Refining a minibinder against NikR

The target is the nickel-responsive transcriptional regulator NikR from Methanobacterium spitsbergense, possibly a single domain of it: MSLPTKLLNKFDNMLGDRRYRSRSNGVQDAMKNYIEQYESINEIKGEEVGTIFILYDHHSRVLENIICIQNEYHMYINSVMHTHVTDNQSLEVIIVKGDIKYITNISDKLMGLNGVEEVKLTTILIDSK

The starting binder has 88 residues: GLELEIEKIGKNLYLAIVRILFPDGRVYEANTPVPGDDDDDDDEDYAYKFKRFPNFNDSAATIARLKRKLDDAKTLKEVIDIVKEFAQ

Structure prediction before any mutation:
Amino acid sequence: MSLPTKLLNKFDNMLGDRRYRSRSNGVQDAMKNYIEQYESINEIKGEEVGTIFILYDHHSRVLENIICIQNEYHMYINSVMHTHVTDNQSLEVIIVKGDIKYITNISDKLMGLNGVEEVKLTTILIDSK
Amino acid sequence: GLELEIEKIGKNLYLAIVRILFPDGRVYEANTPVPGDDDDDDDEDYAYKFKRFPNFNDSAATIARLKRKLDDAKTLKEVIDIVKEFAQ
């Protein structure tokens, strides 16, 4: 497996700070944590409410594609806040509510768009009983 | 529909709130603090400004153009002119 040198150097430095004895152990733990986060989402029952943060290059023509995805999933979207963050970047904050499966699909589709730089999904379970 | 709300938040500083109200119930909102045009005589006129434009074309292409123009706007007058352009 080949990784960018700068990324690998940062990872190795963190491993030293976090008391890992080997890179292999650090990678294994990182992969376990990533998988556990994914599995935790799939275990959540009931409706979720949350946010999807989208950072994108507003000089790119990606915004129309973002809006098309929002239109496709309109039943899970309550509101969208838009703001200009830097000379080249804009942020959209999407308030979502519904089945976590579809909310996750929105996040995944947005992440796949050219011109989207980062997508972060955060949810809270409403009917936790 | 398209809404423009203007709130004075300081001396020669306004919060321009542009909302898109979709038939499906979604609300898009863009909040932009912008200076006025170096003319202080109009400050009170903007304290209560609220305008609704029911004939707004809410296609994805139109919304994308609107947001791009709003991102480039540097004054309250520019925001108002942009909203009027799209509010036919």
């Amino acid at each position: 497996m080949s990784l960018p040198t700068k990324l690998l150097n940062k990872f190795d430095n963190m491993l030293g700070d976090r008391r890992y004895r080997s890179r292999s152990n650090g990678v294994q733990d990182a992969m376990k944590n990533y998988i556990e986060q994914y599995e935790s989402i799939n275990e959540i029952k009931g409706e979720e409410v949350g946010t999807i943060f989208i950072l994108y290059d507003h000089h790119s023509r990606v915004l129309e594609n973002i809006i098309c995805i929002q239109n496709e999933y309109h039943m899970y979207i309550n509101s969208v806040m838009h703001t200009h963050v830097t000379d080249n970047q804009s942020l959209e904050v999407i308030i979502v509510k519904g089945d976590i499966k579809y909310i996750t699909n929105i996040s995944d589709k947005l992440m796949g768009l050219n011109g989207v730089e980062e997508v972060k999904l955060t949810t809270i379970l409403i009917d936790s009983k | 529909g398209l809404e423009l709300e203007i709130e004075k938040i300081g001396k020669n500083l306004y919060l321009a709130i542009v909302r898109i109200l979709f038939p499906d119930g979604r609300v898009y909102e863009a909040n932009t603090p912008v200076p006025g045009d170096d003319d202080d005589d109009d400050d009170e006129d903007y304290a209560y400004k609220f305008k609704r434009f029911p004939n707004f074309n809410d296609s994805a292409a139109t919304i994308a153009r609107l947001k791009r123009k709003l991102d480039d706007a540097k004054t309250l007058k520019e925001v108002i002119d942009i909203v009027k352009e799209f509010a036919q």

The site spans a helical region of the target, from His58 to His74, and a neighbouring sheet that includes Asn78 to His84, Ser90 and Glu92. The binder's third strand pairs with this sheet, and its first helix lies across both regions. Every structure and outcome here is a prediction, with no binding measurements behind it. Each variant carries replacements in the binder and is compared with the reference, the best design so far.

1. If you try Arg26Leu + Ala64Ser, what outcome do you anticipate? A decline in predicted binding, with no reliable pose. Leucine cannot make the hydrogen bonds from Arg26 to target Asn71 and the Gln70 backbone, while serine puts a hydroxyl where Ala64 meets target Leu63 and Glu64. Either could be responsible.

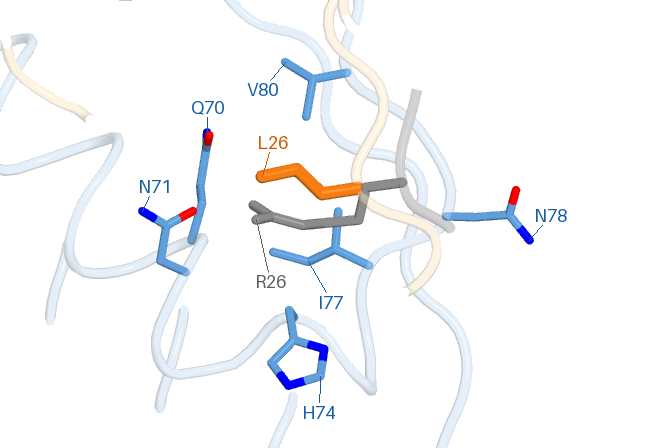
Arg26Leu, laid onto the earlier design's pose near target Gln70, Asn71 and His74, with the old side chain gray, the new one orange and target residues blue. Throughout, dashed lines are the polar contacts of just the one model drawn; the description keeps to bonds found in a majority of the models.

2. Should you prioritize Ala60Tyr + Arg68Gln? No, predicted binding falls, and the binder's placement becomes uncertain. Glutamine removes a positive charge near target Arg61, but tyrosine may be too bulky where helix residue Ala60 rests against target Ile67.

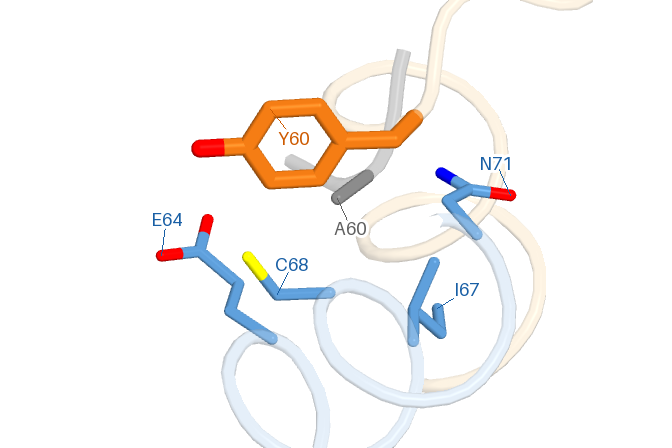
Ala60Tyr near target Glu64, Ile67 and Asn71.

3. Is Ala64Val a gain, a loss or a wash? A wash in the prediction. Valine touches target Leu63 and Glu64 as alanine does, so the extra bulk seems tolerated. The salt bridge from binder Lys67 to target Glu92 disappears at little apparent cost.

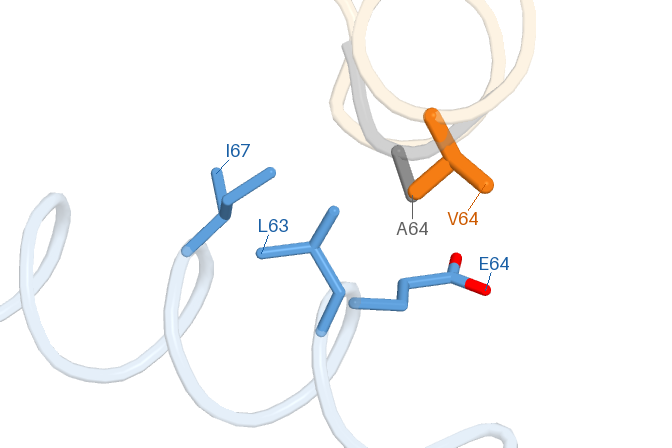
Ala64Val beside target Leu63, Glu64 and Ile67.

4. Is Tyr28Glu + Lys67Tyr a poorer binder than the reference? No, it is predicted to be equivalent. Glu28 still lies against target Val80. Tyr67 gives up the salt bridge to target Glu92 but stays against Leu63 and His82, suggesting that packing matters more here than charge.

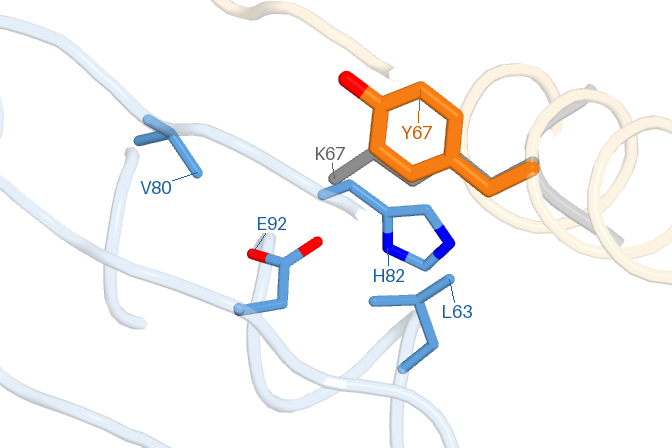
Lys67Tyr with target Leu63, His82 and Glu92.

5. Does Asp24Asn + Asp71Thr make a better or a worse binder? A predicted worse one, without a dependable pose. Loop residue Asp24 touches target His74, while helix residue Asp71 meets target His84 and hydrogen-bonds to Ser90. Both lose their charge, so neither can be singled out.

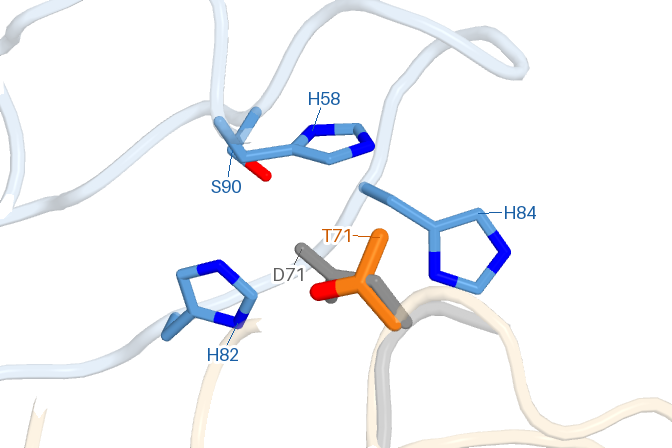
Asp71Thr near target His58, His84 and Ser90.

6. With Tyr28Thr, is binding tightened or loosened? Greatly tightened, according to the prediction, and this becomes the reference. Tyrosine rests on target Val80, whereas threonine hydrogen-bonds to its backbone. Binder Asp71 gains contacts with target His58 and His82, though Arg26 loses its bond to target Gln70. A small, β-branched residue suits a strand and may let the partners fit more closely.

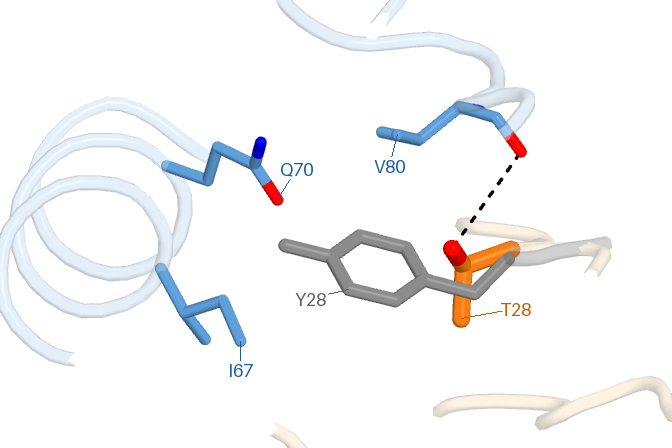
Tyr28Thr with target Ile67, Gln70 and Val80.

7. What do you expect from Arg26Ile? A large decline in predicted binding. Isoleucine keeps contact with target His74 and Ile77 but loses the hydrogen bond to Asn71. Binder Val27 also loses its backbone pairing with target Asn78, so arginine probably helps secure this end of the strand.

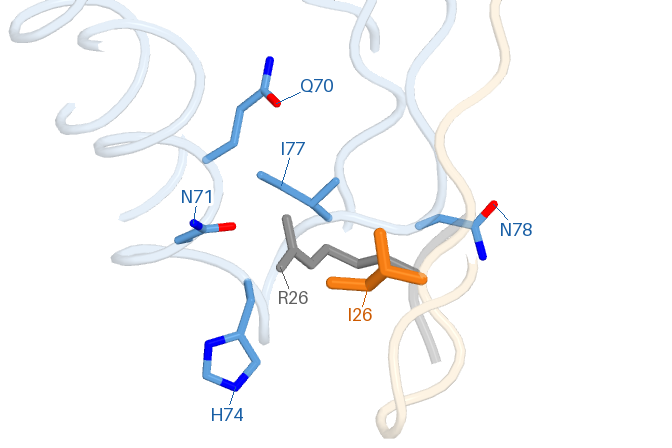
Arg26Ile near target Asn71, His74 and Ile77.

8. Does Arg26Met + Glu29Tyr deserve priority? No, computed binding falls. Methionine also reaches target His74 and Ile77 without bonding to Asn71. Tyr29 preserves the backbone pairing with target Val80 and His82 but drops the contact with Met81. Either loss could contribute.

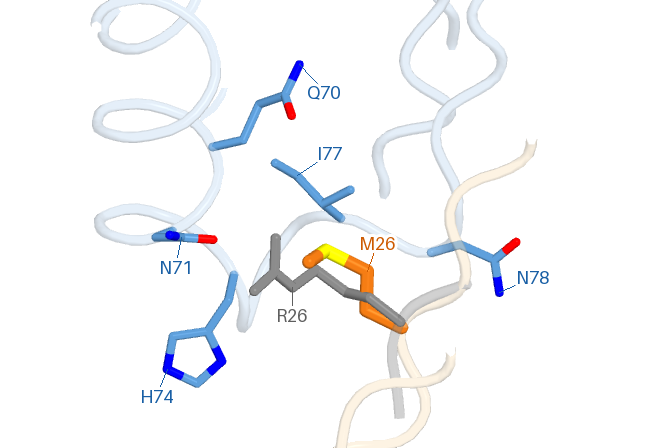
Arg26Met beside target Asn71, His74 and Ile77.

9. Is Tyr46Glu + Arg68Tyr a gain, a loss or a wash? A predicted gain, and both replacements are carried forward. Arg68 lies against target His58; tyrosine adds packing on Leu63 and hydrogen bonds to the backbone of Ser60, Val62 and Leu63. Binder Asn31 also pairs with target His82. Loop position 46 has no lasting target contact either way, so Tyr68 is the likelier cause, though it is not tested alone.

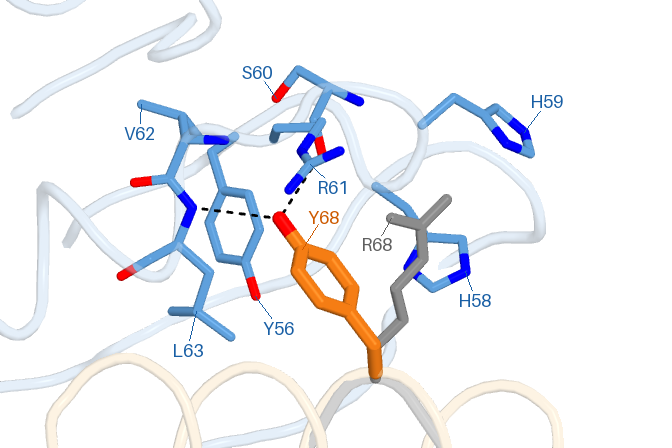
Arg68Tyr with target His58, Ser60, Val62 and Leu63.

10. Is Thr28Tyr + Ala61Ser a poorer binder than the reference? Yes, much poorer in the prediction. Tyrosine reaches target His82 and Glu92 but forfeits the bond to the Val80 backbone, and binder Ala30 and Asn31 lose hold of target His82. Position 61 only grazes target Glu64 before and after, so the returning ring is the stronger suspect.

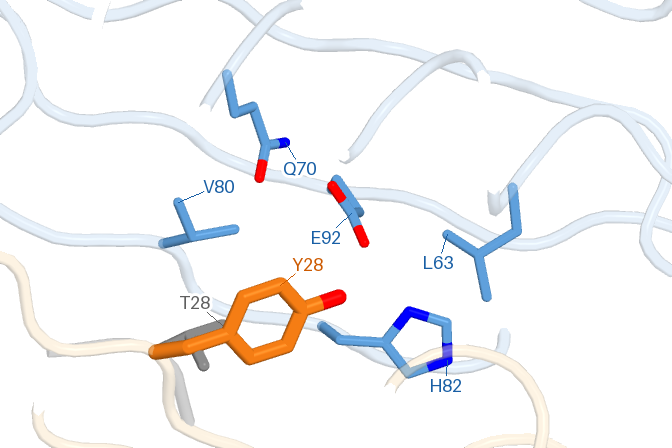
Thr28Tyr near target Val80, His82 and Glu92.

11. Does Tyr68Trp + Asp71Glu yield a better or a worse binder? A far worse one, as modelled. Tryptophan touches only target Arg61, losing tyrosine's packing and backbone bonds. Glu71 retains aspartate's partners, although binder Asp72 loses a bond to target His58. The contacts point toward tryptophan without clearing glutamate.

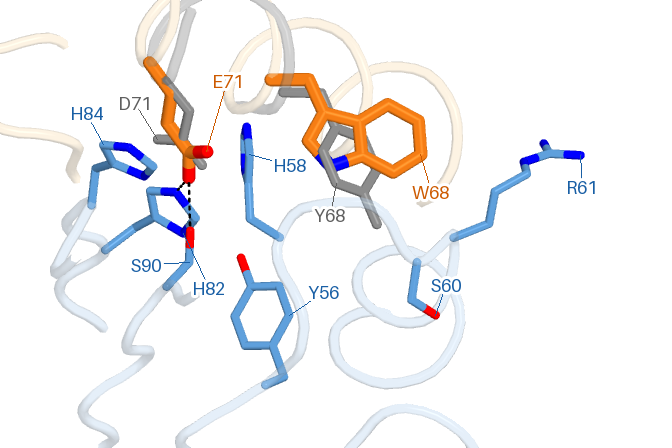
Tyr68Trp + Asp71Glu with target His58, Arg61, His82 and Ser90.

12. Does Phe22His + Tyr68Phe tighten or loosen binding? It is predicted to loosen it. Strand position 22 loses only a marginal contact with target Asn71. Phe68 rests on target His58 and Ser60 but makes none of tyrosine's backbone bonds, suggesting that the hydroxyl matters.

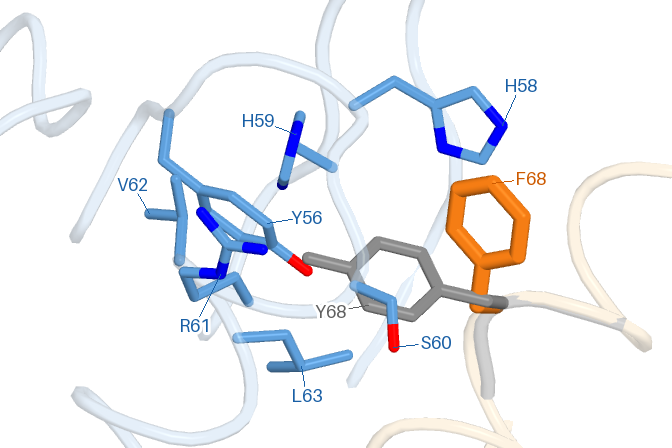
Tyr68Phe near target Ser60, Val62 and Leu63.

13. What outcome do you anticipate for Ile63Met + Lys67Pro? A steep predicted decline, with no trustworthy pose. Ile63 packs against target Ile67, and Lys67 against target Leu63 and His82. Proline lacks the backbone NH that a helix needs and may distort this whole face, though methionine could also contribute.

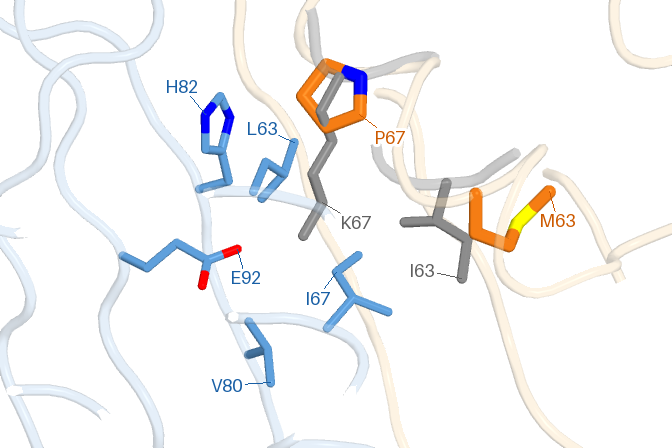
Ile63Met + Lys67Pro near target Leu63, Ile67 and His82.

14. Should you prioritize Arg26Lys + Thr28Asn? No, expected binding falls. Lysine bonds to the backbone of target His74 and Ile77 instead of to Asn71, and Asn28 touches target Val80 without a hydrogen bond. Binder Val27 again unpairs from target Asn78. Similar charge and polarity seem insufficient to stand in for this pair.

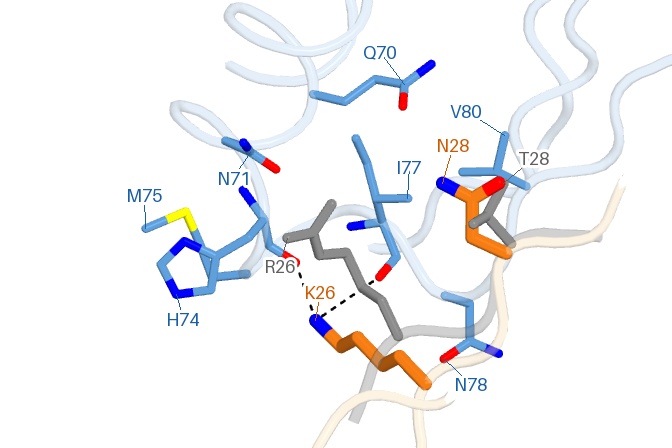
Arg26Lys + Thr28Asn with target Asn71, His74, Ile77 and Val80.

15. Is Ala61Val + Asp71Glu a gain, a loss or a wash? A large predicted loss, with the pose left unresolved. Ala61 hardly reaches target Glu64, while Asp71 bonds to target His58, His82 and Ser90. Glutamate may be too long, but it keeps those bonds in variant 11, and valine is less suited to a helix than alanine. The cause remains open.

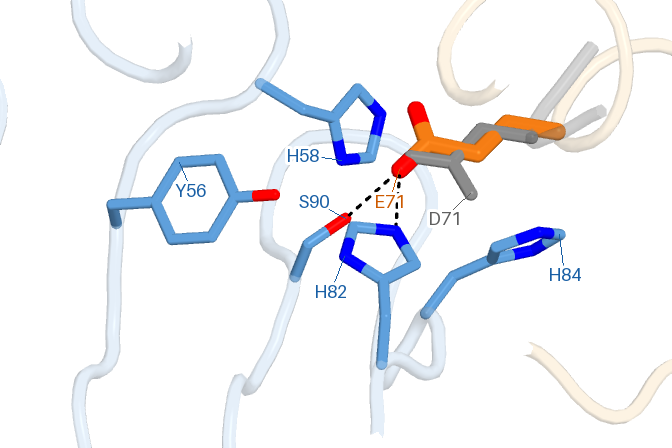
Asp71Glu near target His58, His82 and Ser90.

16. Is Val27Ile a poorer binder than the reference? No, the two are predicted to be comparable. Both pair with target Asn78 and Val80 through the backbone, which an extra side-chain carbon leaves intact. Valine stays.

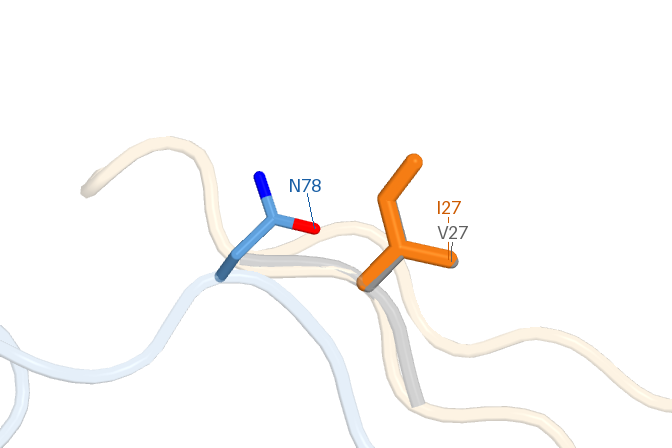
Val27Ile beside target Asn78.

17. Does Arg65Glu + Lys67Phe make a better or a worse binder? A predicted better one, and both replacements are kept. Arg65 has no steady partner, whereas glutamate forms a salt bridge with target Arg61. Phe67 gives up the bridge to target Glu92 but keeps a nonpolar surface against Leu63 and His82. Binder Asn31 loses its pairing with target His82. Either replacement, or both, may supply the gain.

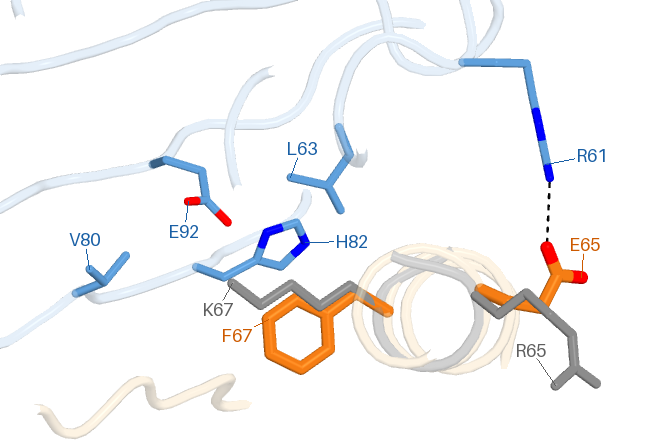
Arg65Glu + Lys67Phe with target Arg61, Leu63, His82 and Glu92.

The best design is variant 17, which carries Tyr28Thr + Tyr46Glu + Arg65Glu + Lys67Phe + Arg68Tyr. It has a confidently modelled interface and is predicted to bind far better than the start.

Its sequence is: GLELEIEKIGKNLYLAIVRILFPDGRVTEANTPVPGDDDDDDDEDEAYKFKRFPNFNDSAATIAELFYKLDDAKTLKEVIDIVKEFAQ

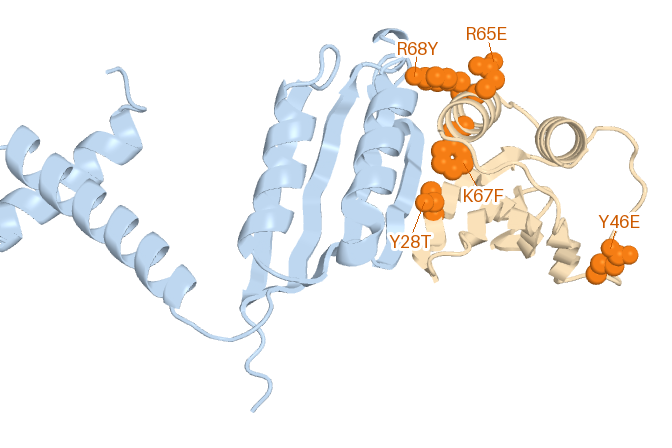
The final complex, with the target pale blue, the binder pale orange and side chains that differ from the start as orange spheres.

Against this target, the predictions favor a binder strand whose positions 27 and 29 pair with the backbone of target Asn78, Val80 and His82. They favor arginine at binder position 26, reaching target Asn71, and a compact threonine at 28. In the final model, that threonine packs on target Val80 without its earlier hydrogen bond, so shape may matter more than the bond.

On the binder helix, they favor tyrosine at 68 for the target backbone around Val62 and Leu63, and aspartate at 71 for target His58, His82 and Ser90. Glutamate at 65, facing target Arg61, and phenylalanine at 67, against target Leu63 and His82, are favored as a pair. Binder Ala60, Ile63 and Ala64 supply nonpolar packing on the target helix, with valine tolerated at 64.

The predictions argue against replacing binder Arg26, above all with isoleucine. On evidence that mostly comes from paired replacements, they also discourage tyrosine at 28 or 60, proline at 67, tryptophan or phenylalanine at 68, and glutamate or threonine at 71.